A minibinder against a Paenibacillus SCP2 domain-containing protein

The target is an SCP2 domain-containing protein from Paenibacillus.

Target sequence: MGIRDEVEQIVQKINGKPERIRSLQAVYQFNLGNGEFLQVKFHGGQAELFDGTPHKADCRIILSEETFRKLLNNQLNAIAAYMSGALKVEGKLSLAFKLADVLKACF

Starting binder sequence: NIIKEGAKVILDILATKTEEELKIVAKILIKPILASDEALDKIFRILFSARIKILNEAKKQGVSPDDPNTPPGRLHKNPKFLVSQIVKLYDAAN

Predicted structure:
């Protein structure tokens, strides 16, 4: 299963539990380091996946595909990963940690 | 303001404090972290920047950042330890 399909499955899980995202208004951009980009937009109590970079990102997260799978599956401590450099964050750091909390709520 | 003075205080704490003292610092820091996105952003950016400064100082002095018998080596571990304590408190609150 490719990473895009894995993200789509997680987005569906997030949308099944909208209470944590009702007030979240942000575009997250994931840079996987191989020229591949994905965005997840939170708006109106839902999350939506986009290929590439069609929207202006509020939070840009740079990480390997392996690290991204750990994040998506609630197997990564995002604060520790930021401090170690395993993920890099441009934009609002609080948004990166908020995403981790949203993902945690799905497990 | 207190946030600007807080940045200097945090760097000094990381330079001078024991693990037991850093546990107490984590308990102090968690309150503003949970109360404010701005405080969260500032505190973690200060901690990350302090880690980088400590690593750069070790490199400049030609010492291993992992040598616990040097100030850079001892101080390399302090941001990691403080963060681990903050993470425990953050996870318990969320």
């Amino acid at each position: 299963m490719g990473i895009r399909d894995e993200v789509e499955q997680i987005v569906q899980k997030i949308n099944g539990k909208p209470e944590r995202i009702r007030s979240l208004q942000a575009v997250y951009q994931f840079n996987l380091g191989n020229g591949e980009f994905l965005q997840v937009k939170f708006h109106g109590g839902q999350a939506e996946l986009f290929d590439g970079t069609p929207h202006k990102a509020d939070c840009r997260i740079i990480l390997s595909e392996e690290t991204f799978r750990k994040l998506l599956n609630n197997q990564l401590n995002a604060i520790a990963a930021y401090m170690s450099g395993a993920l890099k964050v441009e934009g609002k750091l609080s948004l990166a940690f908020k995403l981790a909390d949203v993902l945690k709520a799905c497990f | 303001n207190i946030i600007k003075e807080g940045a200097k205080v945090i760097l000094d704490i990381l330079a001078t404090k024991t693990e037991e003292e850093l546990k107490i610092v984590a308990k102090i820091l968690i309150k503003p972290i949970l109360a404010s996105d701005e405080a969260l952003d500032k505190i973690f950016r200060i901690l990350f920047s302090a880690r980088i400064k400590i690593l750069n100082e070790a490199k400049k002095q030609g010492v291993s950042p992992d040598d616990p018998n040097t100030p850079p080596g001892r101080l390399h571990k302090n941001p990691k330890f403080l963060v681990s304590q903050i993470v425990k408190l953050y996870d318990a609150a969320n």

However plausible they seem, the structures and binding effects described here are computed, not measured.

The first mutant has valine in place of Leu47, isoleucine in place of Val87 and glutamate in place of Asp91. In the starting binder, Leu47 rests on the target's Met83, Val87 meets its Asn77 and Ile79, and Asp91 grazes its Asn77 and Lys104. The edits are expected to reduce affinity greatly. No reliable bound structure emerges to show which is responsible, and the starting binder remains the working design.

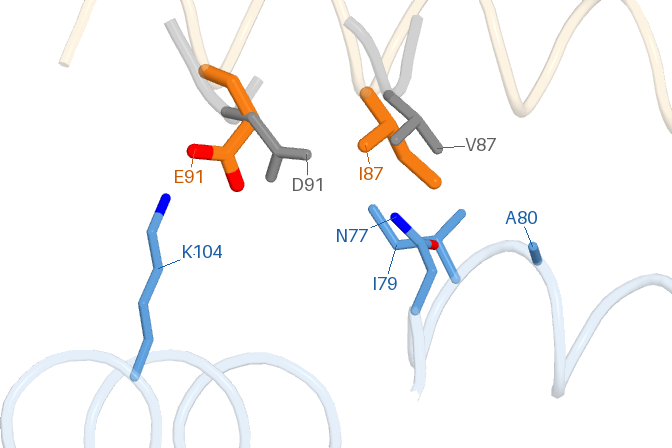
Isoleucine in place of Val87 and glutamate in place of Asp91, overlaid on the earlier pose, with old side chains gray, new ones orange and target Asn77, Ile79, Ala80 and Lys104 blue. These views use one predicted model apiece and draw its polar contacts as dashes; the text counts only contacts that most of the models share.

The second mutant alters the binder's third helix, with asparagine in place of Asp37, phenylalanine in place of Leu40 and glutamate in place of Asp41. Asp37 and Leu40 touch target Ser94, and Leu40 also reaches target Phe97. Asp41 lies against target Leu93 and hydrogen-bonds to the Ser94 backbone. This mutant is predicted to bind far more weakly, with no settled position. The larger side chains may crowd this patch.

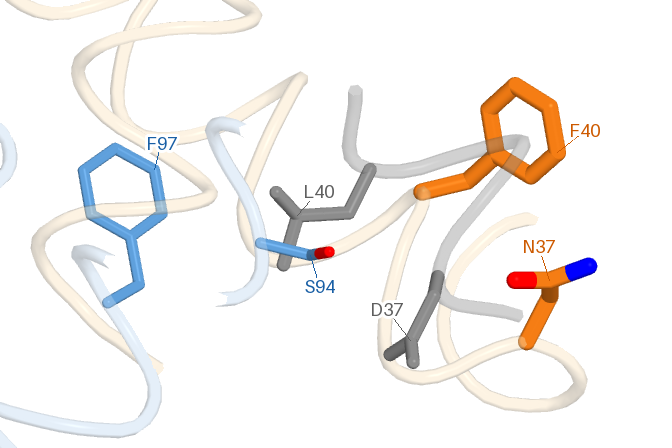
Phenylalanine in place of Leu40 and asparagine in place of Asp37, overlaid on the earlier pose beside target Ser94 and Phe97.

Next come asparagine in place of Ile30, a second-helix residue with no lasting target contact, and lysine in place of Phe48, which leans on target Tyr82 and Met83. The pair underperforms badly in silico and cannot be placed with confidence. Lysine would bring charge to a largely nonpolar surface, while losing the isoleucine could loosen the binder's own fold.

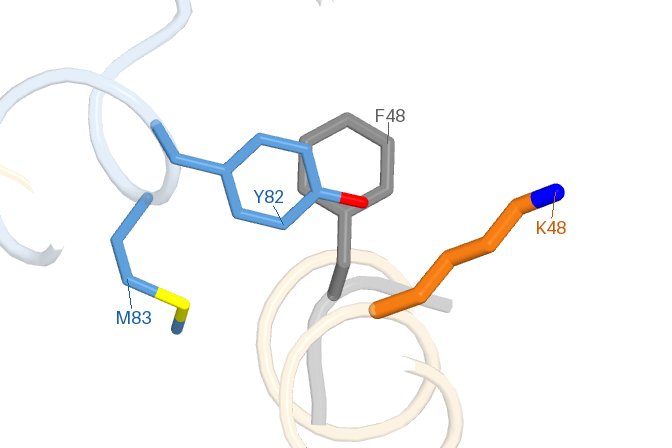
Lysine in place of Phe48, beside target Tyr82 and Met83.

Another mutant carries tryptophan in place of Phe44 and glutamine in place of Arg45. Phe44 sits against target Ile79 and Phe97, and Arg45 hydrogen-bonds to the backbone of target Gly91. The edits are predicted to diminish binding sharply, leaving the complex ill defined. Tryptophan may be too broad for the space, or glutamine too short to keep the bond.

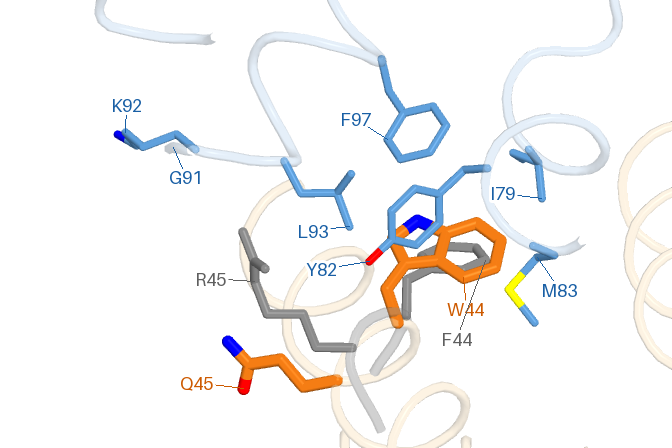
Tryptophan in place of Phe44 and glutamine in place of Arg45, among target residues including Ile79, Gly91 and Phe97.

The fifth mutant has histidine in place of Arg51, leucine in place of Val87 and tyrosine in place of Asp91. Arg51 touches target Met83 and hydrogen-bonds to its backbone, while the other two lie in the fourth helix near target Asn77. The mutant underperforms in silico, and the binder shifts on the target. His51 still touches Met83 but lacks the bond, Leu87 meets target Ile79 and Phe97, and Tyr91 contacts target Phe97 and Asp101, bonding to the former's backbone. Binder Lys80 now reaches Met83, but Asp37, Phe44 and Leu47 let go of target Ser94, Ile79 and Met83, respectively. The gains apparently fail to repay what the third helix loses.

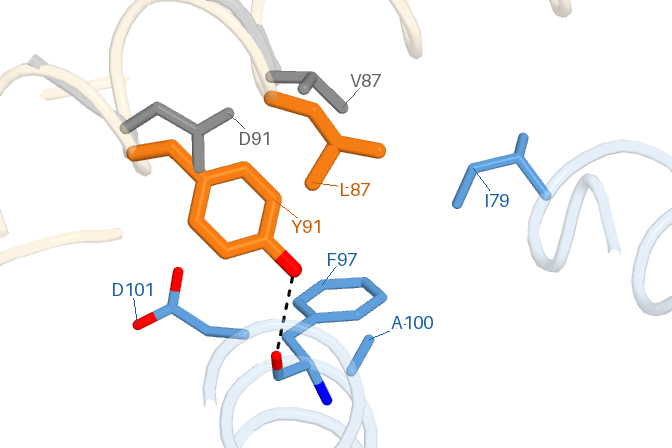
Leucine in place of Val87 and tyrosine in place of Asp91, near target Ile79, Phe97 and Asp101, with the old binder overlaid on the new pose.

Isoleucine in place of Val87 is then tried alone, where valine contacts target Asn77 and Ile79. It is expected to reduce affinity steeply and yields no trustworthy complex. Isoleucine adds just one carbon, which suggests that the fit here is delicate, at least in the starting binder.

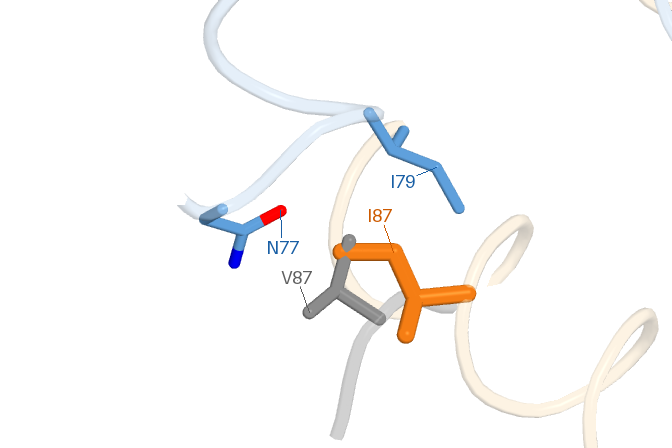
Isoleucine in place of Val87, beside target Asn77 and Ile79.

The seventh mutant combines isoleucine in place of Val87 with asparagine in place of Asp66, a loop residue without a regular partner on the target. It is predicted to bind much more weakly, and its placement is uncertain. The loop edit evidently does not offset the isoleucine.

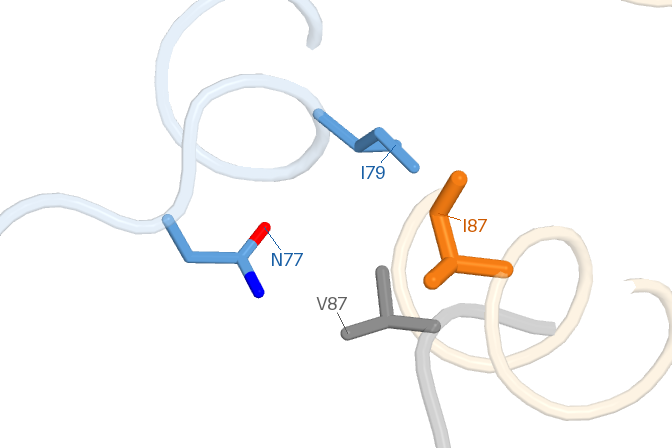
Isoleucine in place of Val87, overlaid on the earlier pose beside target Asn77 and Ile79.

Arginine in place of Phe48 and leucine in place of Asp91 alter a contact with target Tyr82 and Met83 and a faint one with target Asn77 and Lys104. Together they are predicted to diminish binding severely, with no clear binding mode. As with lysine, a positive charge at position 48 is a plausible cause, though neither is tested alone.

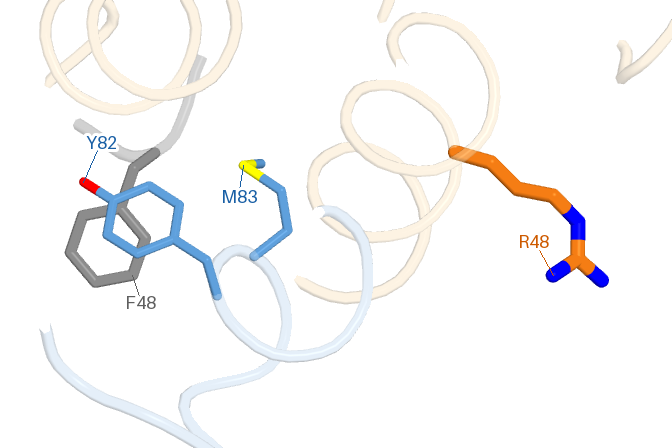
Arginine in place of Phe48, overlaid on the earlier pose beside target Tyr82 and Met83.

The ninth mutant has methionine in place of Asp41, lysine in place of Phe48 and tryptophan in place of Arg51. The original residues span the site from target Leu93 and Ser94 to Tyr82 and Met83. This mutant underperforms by a wide margin in silico, and its contacts cannot be assigned. It probably sacrifices hydrogen bonds to the target backbone as well as aromatic packing.

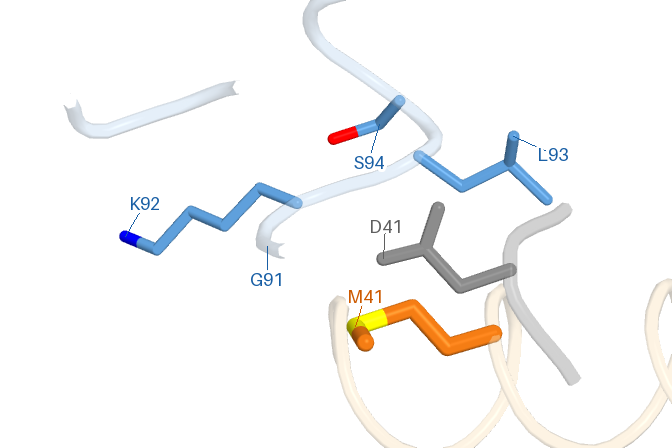
Methionine in place of Asp41, beside target Gly91, Lys92, Leu93 and Ser94.

Lysines in place of Leu40 and Phe44 come next, with glutamate in place of Asp41. Leu40 and Phe44 share target Phe97, while Asp41 holds the backbone of target Ser94. The edits are expected to reduce affinity drastically. No dependable structure results, but burying lysines against a hydrophobic patch is likely to be costly.

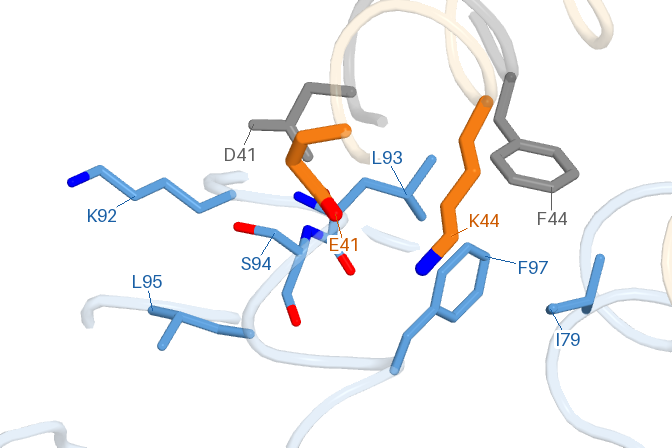
Lysine in place of Phe44 and glutamate in place of Asp41, overlaid on the earlier pose near target Ile79, Leu93, Ser94 and Phe97.

The eleventh mutant has histidine in place of Leu40 and glutamate in place of Asp41, both beside target Ser94, plus asparagine in place of Tyr90. The tyrosine lies against target Ile79 and Asp101 and hydrogen-bonds to the latter. The mutant is predicted to bind far more weakly and finds no definite orientation. Asparagine may be too small to bridge those partners, although the other edits could matter as much.

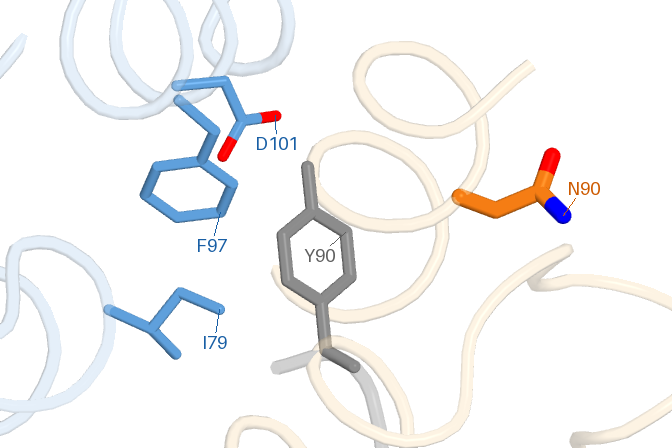
Asparagine in place of Tyr90, overlaid on the earlier pose beside target Ile79, Phe97 and Asp101.

Phenylalanine in place of Asn94 changes the binder's C-terminal residue, which only brushes target Arg20 and Lys104. The mutant outperforms the starting binder in silico and becomes the working design. Phe94 makes no persistent contact with the target, so the contacts do not explain the gain.

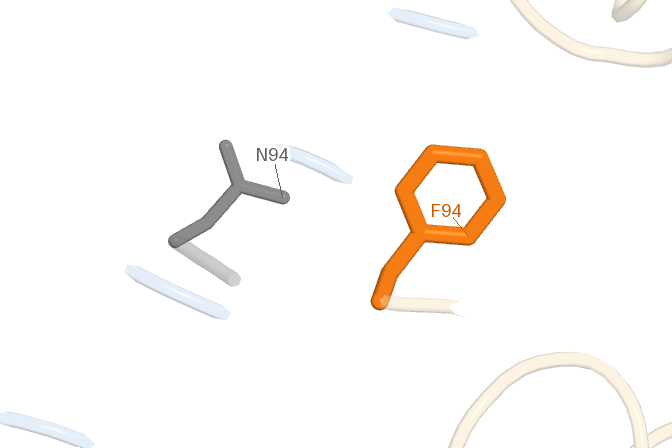
Phenylalanine in place of Asn94, with the old binder overlaid on the new pose and no target residue near enough to draw.

The next mutant adds histidine in place of the binder's Pro79 and isoleucine in place of Val87, both in the fourth helix. Pro79 has no stable target contact, and Val87 here touches target Asn77, Ile79 and Ala80. The pair is predicted to boost binding greatly, and both edits enter the working design. Ile87 rests on target Ile79 and Ala80, while His79 skims target Met83. Binder Arg45 gains contact with target Leu93, and Asp91 a hydrogen bond to target Asn77. Binder Phe44, Val83 and Ile86 lose target Leu93, Ala80 and Met83, respectively. Since the same isoleucine fares poorly in the starting binder, its effect seems to depend on context. Replacing the proline may let the helix accommodate it, but that edit is not isolated.

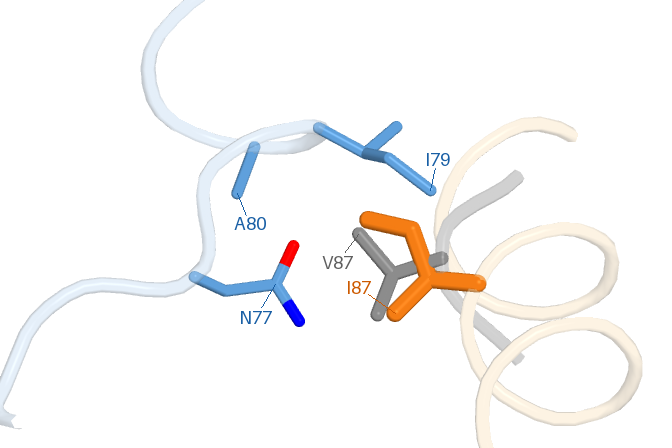
Isoleucine in place of Val87, beside target Asn77, Ile79 and Ala80.

The fourteenth mutant has glutamate in place of Leu47, leucine in place of Phe48 and serine in place of Asp91. Leu47 and Phe48 share target Met83, Phe48 also meets target Tyr82, and Asp91 bonds to target Asn77. Predicted binding is about unchanged, and the edits are not kept. Glu47 and Leu48 retain the old partners, whereas Ser91 loses the bond. Binder Asp41 gains a bond to the target's Ser94 backbone, Phe44 trades target Met83 for Leu93, and Arg51 loses its bond to Met83 and its contact with target Ser84. Leucine seems an adequate nonpolar substitute at position 48, and the other shifts may cancel out.

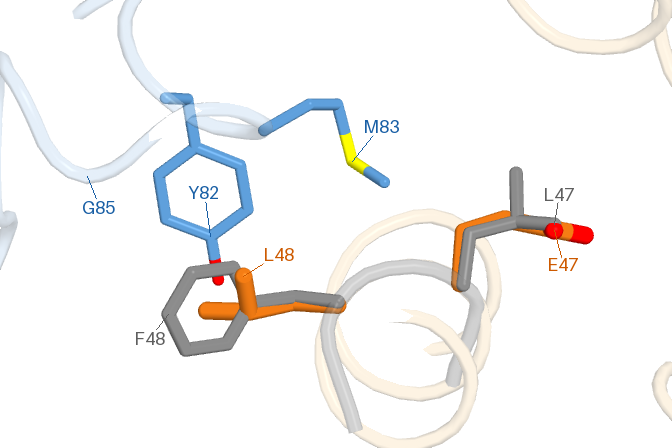
Leucine in place of Phe48 and glutamate in place of Leu47, beside target Tyr82, Met83 and Gly85.

Glutamine in place of Leu40 and methionine in place of Phe44 are then combined with asparagine in place of Phe94. Leu40 contacts target Leu93, Ser94 and Phe97, Phe44 contacts target Ile79, Met83 and Phe97, and Phe94 has no steady partner. The edits are expected to enhance affinity, and all three pass into the working design. Gln40 keeps Ser94 and Phe97, Met44 keeps its predecessor's partners, and the restored Asn94 lightly touches target Asp101 and Lys104. Binder Tyr90 also settles against Asp101. Flexible, uncharged side chains may fit better around target Phe97, though no single edit can be credited.

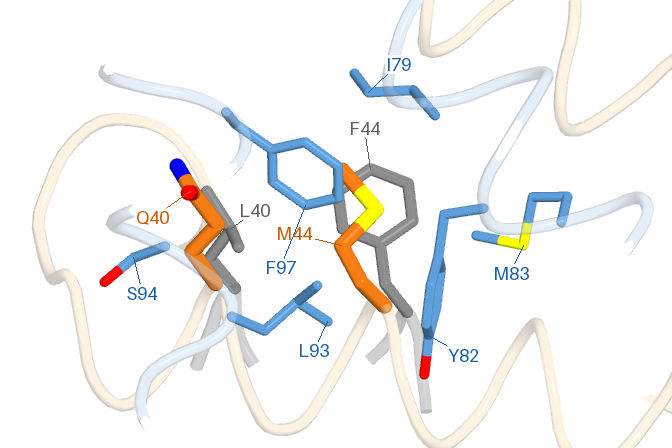
Methionine in place of Phe44 and glutamine in place of Leu40, among target residues including Ile79, Met83, Ser94 and Phe97.

The sixteenth mutant has valine in place of Phe48, which covers target Tyr82 and Met83, and proline in place of Asp91, which bonds to target Asn77. It underperforms heavily in silico. Val48 still reaches both partners, but Pro91 has no lasting contact. Binder Asp37 gains a hydrogen bond to target Ser94, while Gln40 parts from that serine, Asp41 loses its bond to the target's Leu93 backbone, and Arg45 leaves Leu93. Proline may disturb the fourth helix, and valine may fill its space poorly.

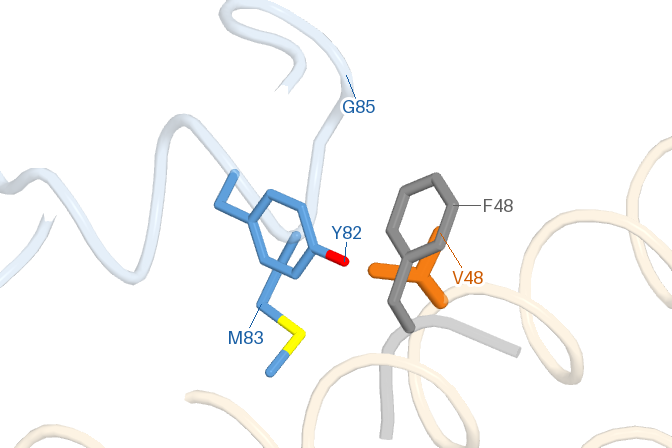
Valine in place of Phe48, beside target Tyr82, Met83 and Gly85.

Phenylalanine in place of Asp41 is tried on its own. The aspartate nestles against target Leu93 and Ser94, hydrogen-bonding to both backbones and to the serine side chain. The edit is predicted to diminish binding sharply and gives no credible complex. A bulky ring cannot reproduce the carboxylate's hydrogen bonds, which probably accounts for the loss.

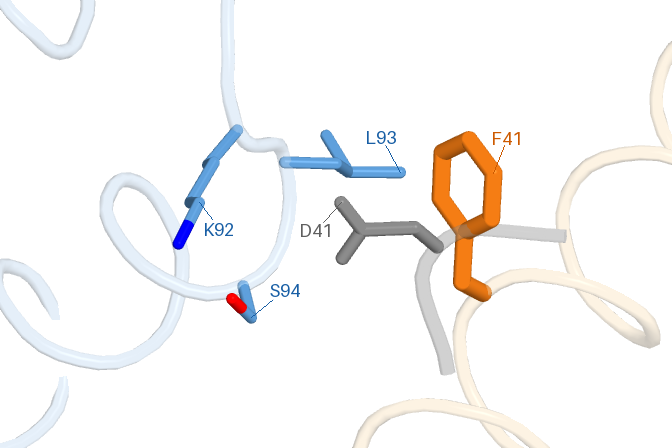
Phenylalanine in place of Asp41, beside target Lys92, Leu93 and Ser94.

The best design overall has glutamine in place of Leu40, methionine in place of Phe44, histidine in place of Pro79 and isoleucine in place of Val87. It is predicted to bind far more tightly than the starting binder, through a confidently modelled interface.

Final binder sequence: NIIKEGAKVILDILATKTEEELKIVAKILIKPILASDEAQDKIMRILFSARIKILNEAKKQGVSPDDPNTPPGRLHKNHKFLVSQIIKLYDAAN

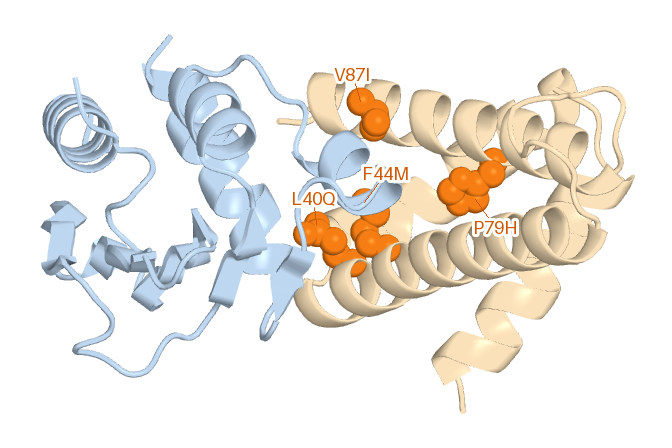
The whole final complex, with the target pale blue, the binder pale orange and side chains that differ from the start as orange spheres.

The predictions favor a binder whose third and fourth helices cover the target's Ile79, Tyr82, Met83 and Phe97 with mostly nonpolar side chains. Binder Met44 is central, joined by Leu47, Val83 and a sizeable hydrophobic residue at position 48, either phenylalanine or perhaps leucine. Neutral glutamine suits position 40 alongside Met44, and Ile87 is favored only in designs that also carry His79.

Around this core, the predictions favor polar side chains that can make specific hydrogen bonds: Asp41 to target Leu93 and Ser94, Arg45 to the target backbone at Gly91, Arg51 to that at Met83 and Ser84, Tyr90 to target Asp101 and, apparently less critically, Asp91 to target Asn77. Single edits argue against phenylalanine at binder position 41 and against Ile87 in the otherwise unchanged starting binder. Combined edits argue, less directly, against positive charge at 40, 44 or 48, aromatic rings at 40, longer side chains at 41, tryptophan at 44, asparagine at 90 and proline at 91.